Side-chain changes in an antibody against a winged helix-turn-helix regulator

The target is a winged helix-turn-helix transcriptional regulator from Bacillales, or possibly one domain of it. The site is a helical surface that mixes hydrophobic side chains with polar and acidic ones.

Target sequence: MKIVPDQCQVSQAMDVIIGKWKLAILLHLLAHGPTRFGALQRAVPAVTPKVLTQQLRELEEEDIINRNVYPENPPKVEYDISTYGQSLEPILNAMHQWGLDHMAYKQTRDKKEDNGV

Starting antibody Fv: VH: QVQLQESGPGLVKPSETLSLTCTVSGGSLRRYDWSWIRQPPGKGLEWIGYINNIGLSRYNPSLKSRVTISVDTAKNQFSLNLNSVTAADTAVYYCARELNGLLVLLRGEPGSDVWGQGTPVTVSS VL: DIVMTQSPLSLPVTPGEPASMSCRSSQSLLLSNGNNILDWYLQKPGQSPQLLIYLASKRASGVSDRFSGSGSGTNFTLKISRVEAEDVGVYYCMQKLPTPFTFGPGTKVDIK

Predicted structure:
Amino acid sequence: MKIVPDQCQVSQAMDVIIGKWKLAILLHLLAHGPTRFGALQRAVPAVTPKVLTQQLRELEEEDIINRNVYPENPPKVEYDISTYGQSLEPILNAMHQWGLDHMAYKQTRDKKEDNGV
Amino acid sequence: QVQLQESGPGLVKPSETLSLTCTVSGGSLRRYDWSWIRQPPGKGLEWIGYINNIGLSRYNPSLKSRVTISVDTAKNQFSLNLNSVTAADTAVYYCARELNGLLVLLRGEPGSDVWGQGTPVTVSS
Amino acid sequence: DIVMTQSPLSLPVTPGEPASMSCRSSQSLLLSNGNNILDWYLQKPGQSPQLLIYLASKRASGVSDRFSGSGSGTNFTLKISRVEAEDVGVYYCMQKLPTPFTFGPGTKVDIK
Repeated sequence: MKIVPDQCQVSQAMDVIIGKWKLAILLHLLAHGPTRFGALQRAVPAVTPKVLTQQLRELEEEDIINRNVYPENPPKVEYDISTYGQSLEPILNAMHQWGLDHMAYKQTRDKKEDNGV
Repeated sequence: QVQLQESGPGLVKPSETLSLTCTVSGGSLRRYDWSWIRQPPGKGLEWIGYINNIGLSRYNPSLKSRVTISVDTAKNQFSLNLNSVTAADTAVYYCARELNGLLVLLRGEPGSDVWGQGTPVTVSS
Repeated sequence: DIVMTQSPLSLPVTPGEPASMSCRSSQSLLLSNGNNILDWYLQKPGQSPQLLIYLASKRASGVSDRFSGSGSGTNFTLKISRVEAEDVGVYYCMQKLPTPFTFGPGTKVDIK
């Protein structure tokens, strides 16, 4: 029997949301709700329209976000977190808290090392 | 309007388990951290821990070996169990709701918290 | 654990006049985005604590504009521009940066 660490579900979960742009998109939609493409592009630094389109398509394919088209002239298109995608919010908050705890841990560790030497 | 109400026995014998429940009415458990805080007579406040709606919790290390917080989303409740109590655990116990820290930072909205009225617990023979 | 301290521990006040109290943390509460993760609570006699200020300087919903918070890093101040009789109670600062979250010992505000 072989144990292959890269087969665990943590790695697969990270593949869904990891990327230079995807976390920023998700955090924006969690903060502000339904958002048009142009507003997303302005909110996510240094993203091009082509890259943003691809990232949104990948998130939509995973059912993490919705692309909503309203019949107007021209059509209005908005993106939001799907009902399924909202399950990521408490997980991201837990990661955020771990990040804060880790930052404080490092500050304490670095002070002890300086004082000990 | 969201309301929180603590319930449980007001008297617990030493070495036994303190069990409290917080019932949430007028709102969902989502998007919030659900906390227990205590205050010994005449003293300040001590954070015990919190839990979110999917069961992810953090505890005060001073109590970690004795404390469990749980959530029941079907009943809209969360609970505190504190094992092996002593007289030092005599306090008023509060449950509280806070918007989770990620959302507070992301939205920049005015914070809003809700506390229960508190339930006094005495540890005595 | 981050140790929180407050001064004064007892603050007699006169209605209509300003009041000020301070809170210190043993580590910086400042994040790289400029926010300080520091809250202020008021516990009125016989009541549960209520949030007054979050992120060091932002007033919670429904809190009078007589209350203001300031400070950064390790030093924070809560001010009341004009004290009213209902402001009596114990004021706690609380850090919510790393767990365990910790409270200061409180500043007891009384009418003198």

Numbering runs sequentially along each chain. Antibody residues are labelled VH or VL, and the residues they contact belong to the target. All structures and binding effects here come from computation, with none measured in the laboratory.

At the outset, VH CDR-H3 lies against target L27, A31 and the stretch from E89 to H96, while VL covers Q97 to T108. Each mutant is made from, and compared with, the incumbent, the best design so far.

We begin with VL T99R in CDR-L3. The threonine rests on Q97 and hydrogen-bonds to D101, partly through its backbone. Predicted affinity is essentially unchanged. Arginine keeps the backbone bond and forms a salt bridge with D101, but VH R58 loses contact with Q97, so gain and loss may cancel. The threonine stays.

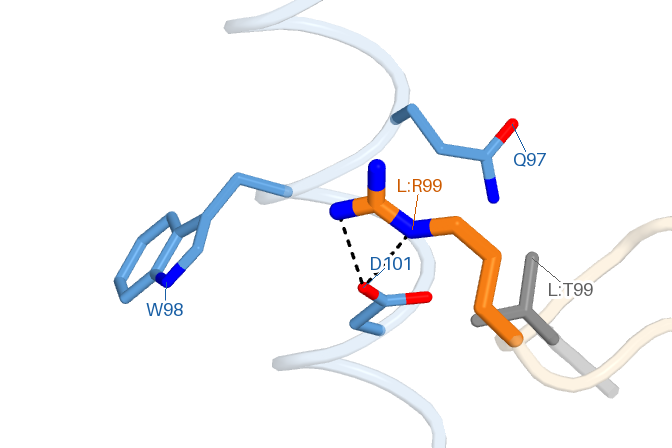
VL T99R beside target Q97, W98 and D101, with the old side chain gray, the new one orange and target residues blue. Dashes in these pictures mark polar contacts in a single prediction; the description keeps to bonds found in a majority of the models.

VH R58I replaces a CDR-H2 arginine that lies against Q97 and forms a salt bridge with D101. The mutant comes out level in the prediction and is not adopted. Isoleucine preserves only the Q97 contact, suggesting that this salt bridge contributes little on balance.

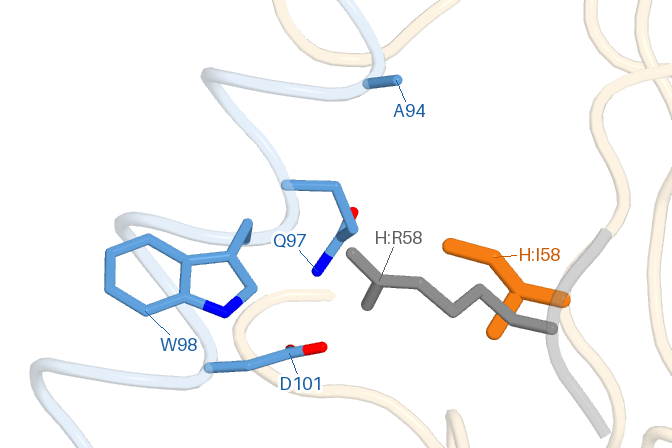
VH R58I with target A94, Q97, W98 and D101.

In VH R31S, the residue replaced is a CDR-H1 arginine leaning on E89. This mutant is a better predicted binder and becomes the incumbent. Serine hydrogen-bonds to E89, and its short hydroxyl side chain probably does so at less cost than holding a long, flexible arginine in place.

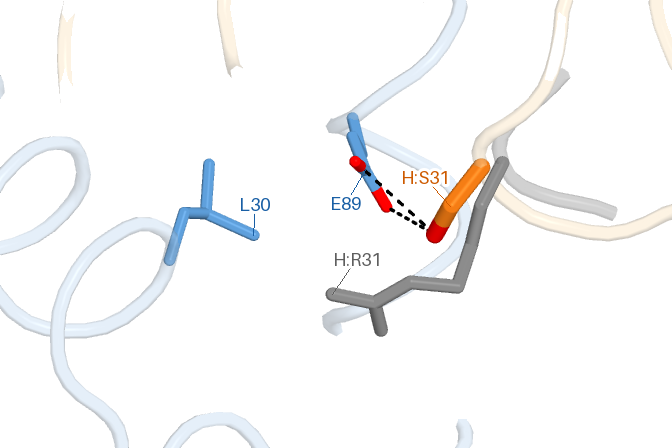
VH R31S with target L30 and E89.

VL P98L alters a CDR-L3 proline that now sits against D101 and A104. The prediction hardly moves, and proline is retained. Leucine touches L100 and A104, but hydrogen bonds from VH R107 to A31 and VL Q27 to T108 disappear, as does the contact of VL L31 with M103. These losses may offset the new packing.

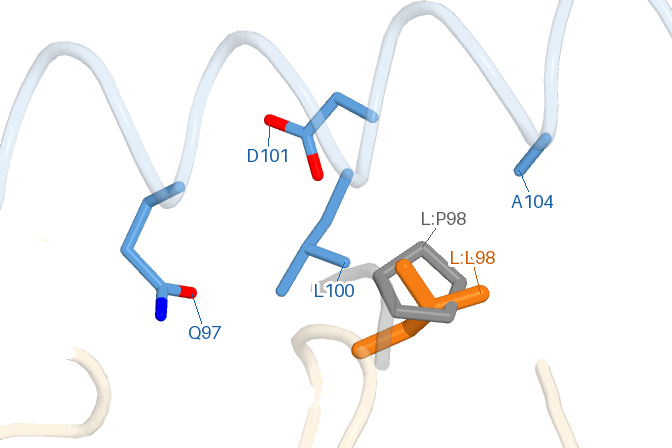
VL P98L with target Q97, L100, D101 and A104.

VH N52F, in CDR-H2, changes an asparagine that only grazes P90. The mutant is expected to be a weaker binder and is set aside. The ring contacts P90 and N93, and the interface rearranges: VH R30 gains a salt bridge to E89 and VH N100 a hydrogen bond to N93, while the bonds from VH S31 to E89 and from the VH L102 backbone to N93 are lost. The added bulk seems to displace more useful interactions than it creates.

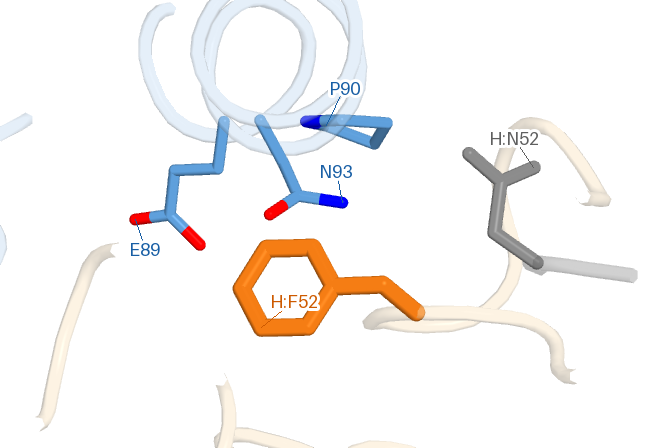
VH N52F with target E89, P90 and N93.

Nearby, VH I54Q replaces an isoleucine resting on P90. No clear change in affinity is expected, so isoleucine remains. Glutamine makes the same contact, which suggests that a strictly hydrophobic residue is unnecessary here.

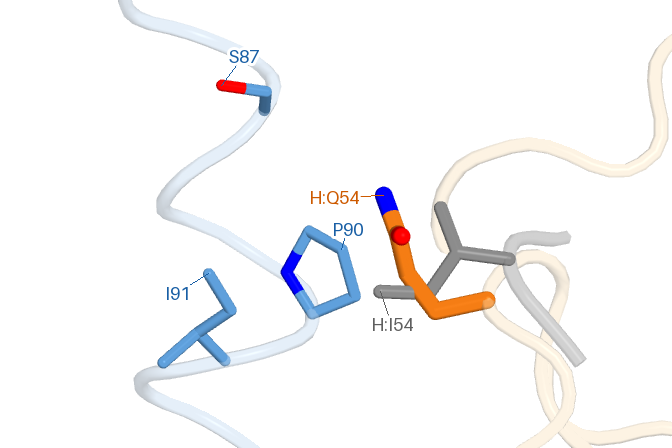
VH I54Q with target S87, P90 and I91.

VH L102D changes a CDR-H3 leucine that nestles among L27, L92, N93 and H96, with its backbone hydrogen-bonded to N93. The mutant comes out far behind in the prediction and is dropped. No reliable bound arrangement emerges, so its contacts are unknown. Aspartate probably removes important hydrophobic packing and would bring a charge between the target's leucines.

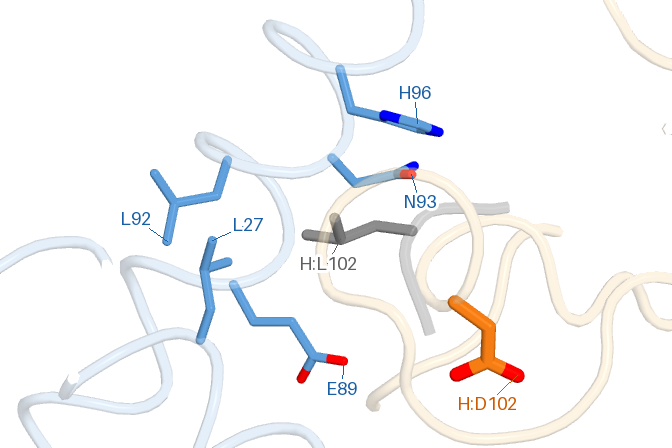
VH L102D, overlaid on the incumbent's pose, with target L27, E89, L92, N93 and H96.

VL S28R concerns a CDR-L1 serine at the fringe of the interface, just within reach of Q107. Predicted binding is much the same, and serine is kept. Arginine also only brushes Q107, apparently finding no use for its length or charge.

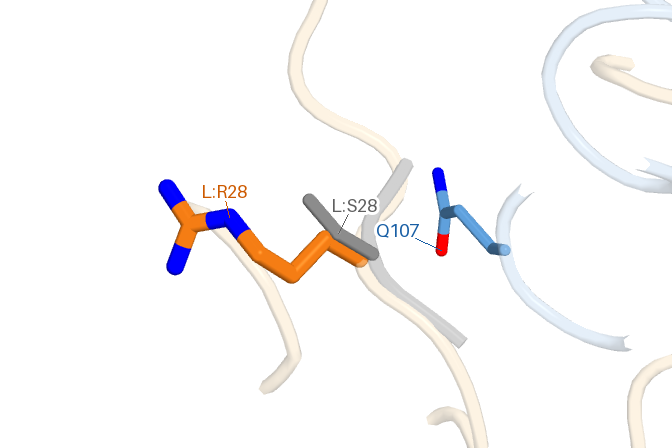
VL S28R with target Q107.

VH G101L replaces a CDR-H3 glycine in slight contact with N93 and H96. The substitution is expected to reduce affinity sharply and is rejected. Leucine reaches H96, but VH S31 and VH R107 lose hydrogen bonds to E89 and A31, and VL L31 leaves M103. The loop may need glycine's small size or backbone freedom to seat properly.

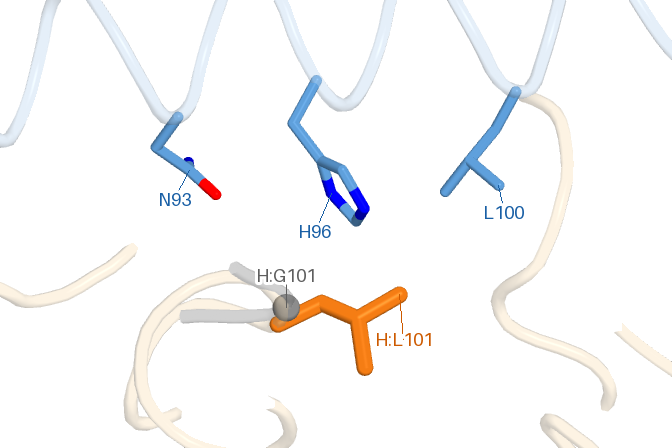
VH G101L with target N93, H96 and L100.

Next is VH N53Y/VL L97F. The CDR-H2 asparagine skims P90, while the CDR-L3 leucine lies on L100 and M103 and makes a backbone hydrogen bond to Q97. The pair comes out ahead in the prediction and becomes the incumbent. Tyrosine settles against P90, and phenylalanine keeps the leucine's contacts. VH R30 also gains a hydrogen bond to Q86, and VL I37 takes over from VL L31 against L100. Aromatic rings plausibly suit both nonpolar surfaces, but neither substitution can be credited separately.

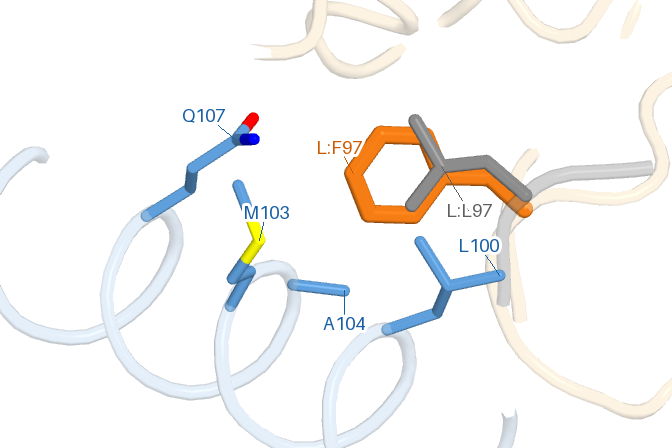
VL L97F with target L100, M103, A104 and Q107.

VL S28A revisits the CDR-L1 serine, whose backbone now hydrogen-bonds to Q107. The prediction is a near tie, and the incumbent stands. Alanine makes only glancing contact with Q107. Together with the arginine result, this suggests that the position matters little.

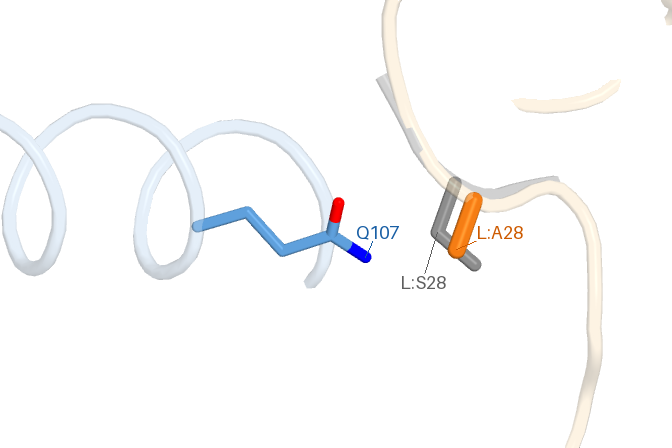
VL S28A with target Q107.

VH L102P/VL P98G replaces both the leucine held by L27, L92, N93 and H96 and the proline lying on D101 and A104. This is a much poorer predicted binder, and it is discarded. The model cannot place it on the target with confidence. Proline lacks leucine's reach and its backbone NH, and the aspartate result makes VH 102 the natural suspect, although glycine may also loosen CDR-L3.

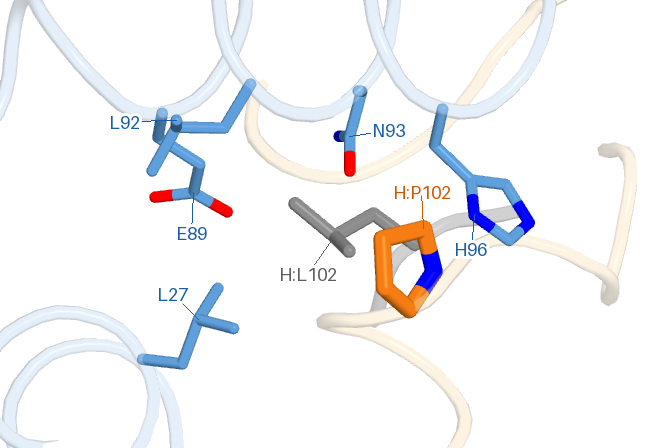
VH L102P with target L27, E89, L92, N93 and H96.

VH N100Y changes a CDR-H3 asparagine that rests against N93. The mutant is expected to be a stronger binder and takes over as incumbent. Tyrosine spreads across E89, P90 and N93, and the VH G101 backbone gains a hydrogen bond to N93, though VH R30 loses its bond to Q86. The broad ring probably covers this stretch of helix better than asparagine can.

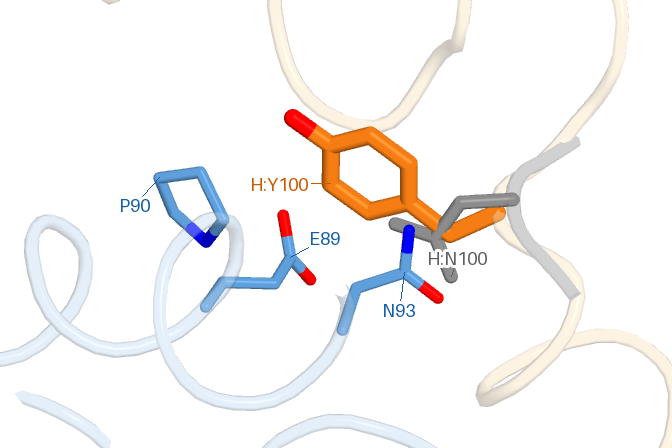
VH N100Y with target E89, P90 and N93.

VH S31R/Y100E alters the serine bonded to E89 and the tyrosine spanning E89, P90 and N93. The combination is expected to reduce affinity and is not carried forward. Arginine forms a salt bridge with E89 and a hydrogen bond to the L30 backbone, which VH R107 no longer bonds to. Glutamate gives up P90 and places its negative charge close to E89. Repulsion and lost ring packing are plausible causes, but the change also undoes the favorable serine substitution, so the blame may be shared.

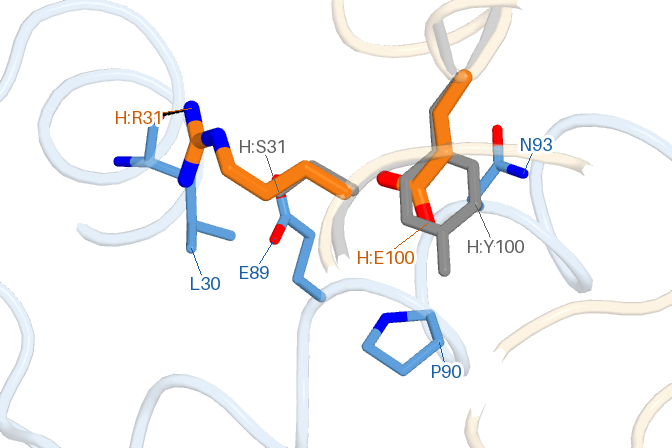
VH S31R/Y100E with target L30, E89, P90 and N93.

VL L31G removes a CDR-L1 leucine side chain lying against M103. Expected affinity stays about level, and leucine is retained. Glycine scarcely reaches M103, while VH L103 gains contact with L30 and the VL S28 backbone bonds to Q107. Either the leucine adds little or these adjustments compensate.

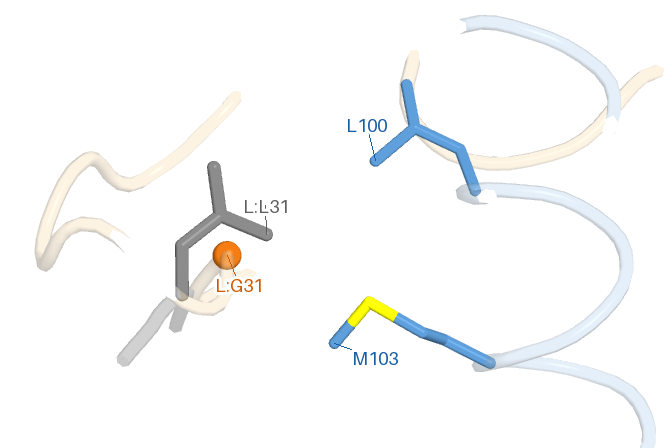
VL L31G with target L100 and M103.

In VH L103S/VL F97Y, the CDR-H3 leucine lightly touches L30, A31 and E89. The phenylalanine covers L100, M103 and A104, with its backbone bonded to Q97. The mutant comes out behind in the prediction, leaving the incumbent in place. The new serine hydrogen-bonds to E89, but VH S31 stops doing so. Tyrosine keeps the phenylalanine's contacts, while VL L31 loses M103. The serine may merely trade one bond for another, and a hydroxyl may suit the nonpolar patch poorly, but the effects cannot be separated.

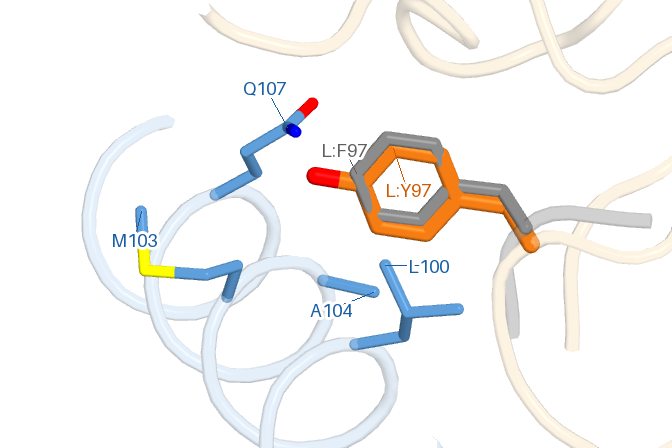
VL F97Y with target L100, M103, A104 and Q107.

VH L105V shortens a CDR-H3 leucine in marginal contact with H96. Predicted binding is about equal, so leucine stays. Valine is just as peripheral, and small shifts elsewhere, including VH L103 meeting L30 and VL I37 leaving L100, appear to balance.

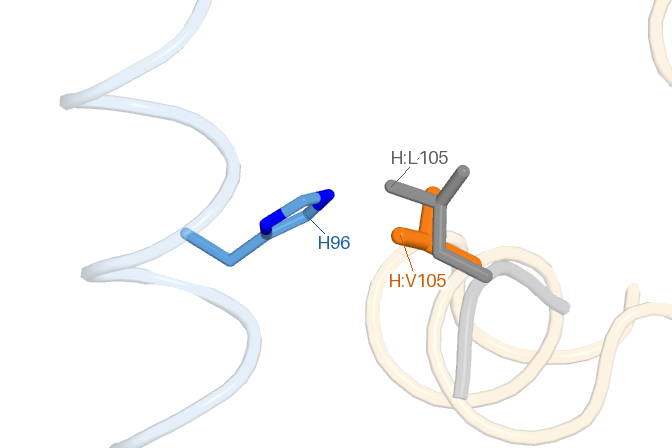
VH L105V with target H96.

The best design overall therefore carries VH R31S/N53Y/N100Y and VL L97F. It is a far better predicted binder than the start, and its interface is modelled with confidence.

Final Fv: VH: QVQLQESGPGLVKPSETLSLTCTVSGGSLRSYDWSWIRQPPGKGLEWIGYINYIGLSRYNPSLKSRVTISVDTAKNQFSLNLNSVTAADTAVYYCARELYGLLVLLRGEPGSDVWGQGTPVTVSS VL: DIVMTQSPLSLPVTPGEPASMSCRSSQSLLLSNGNNILDWYLQKPGQSPQLLIYLASKRASGVSDRFSGSGSGTNFTLKISRVEAEDVGVYYCMQKFPTPFTFGPGTKVDIK

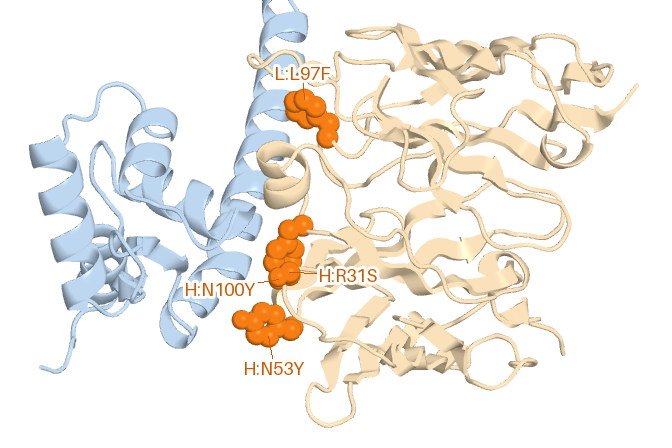
The final complex, with the target pale blue, the antibody pale orange and the side chains that differ from the start as orange spheres.

What does this target want from a binder? The predictions favor leucine at VH 102, against target L27, L92 and H96, with glycine at VH 101 and both backbones bonded to N93. Around target E89 and P90, they favor a small hydrogen-bonding serine at VH 31 and a broad tyrosine at VH 100. Tyrosine at VH 53, on P90, and phenylalanine at VL 97, on L100, M103 and A104, are favored as a pair. VL 28, 31, 98 and 99 and VH 54, 58 and 105 tolerate the replacements tried, and a salt bridge to target D101 brings no clear predicted benefit.

The predictions argue against aspartate at VH 102 and against bulk at VH 52 or 101. Less certainly, because they occur only in double mutants, they discourage proline at VH 102, an acid at VH 100 beside target E89, and the pairing of serine at VH 103 with tyrosine at VL 97. Throughout, they favor new contacts that leave the existing hydrogen bonds to target N93 and E89 intact.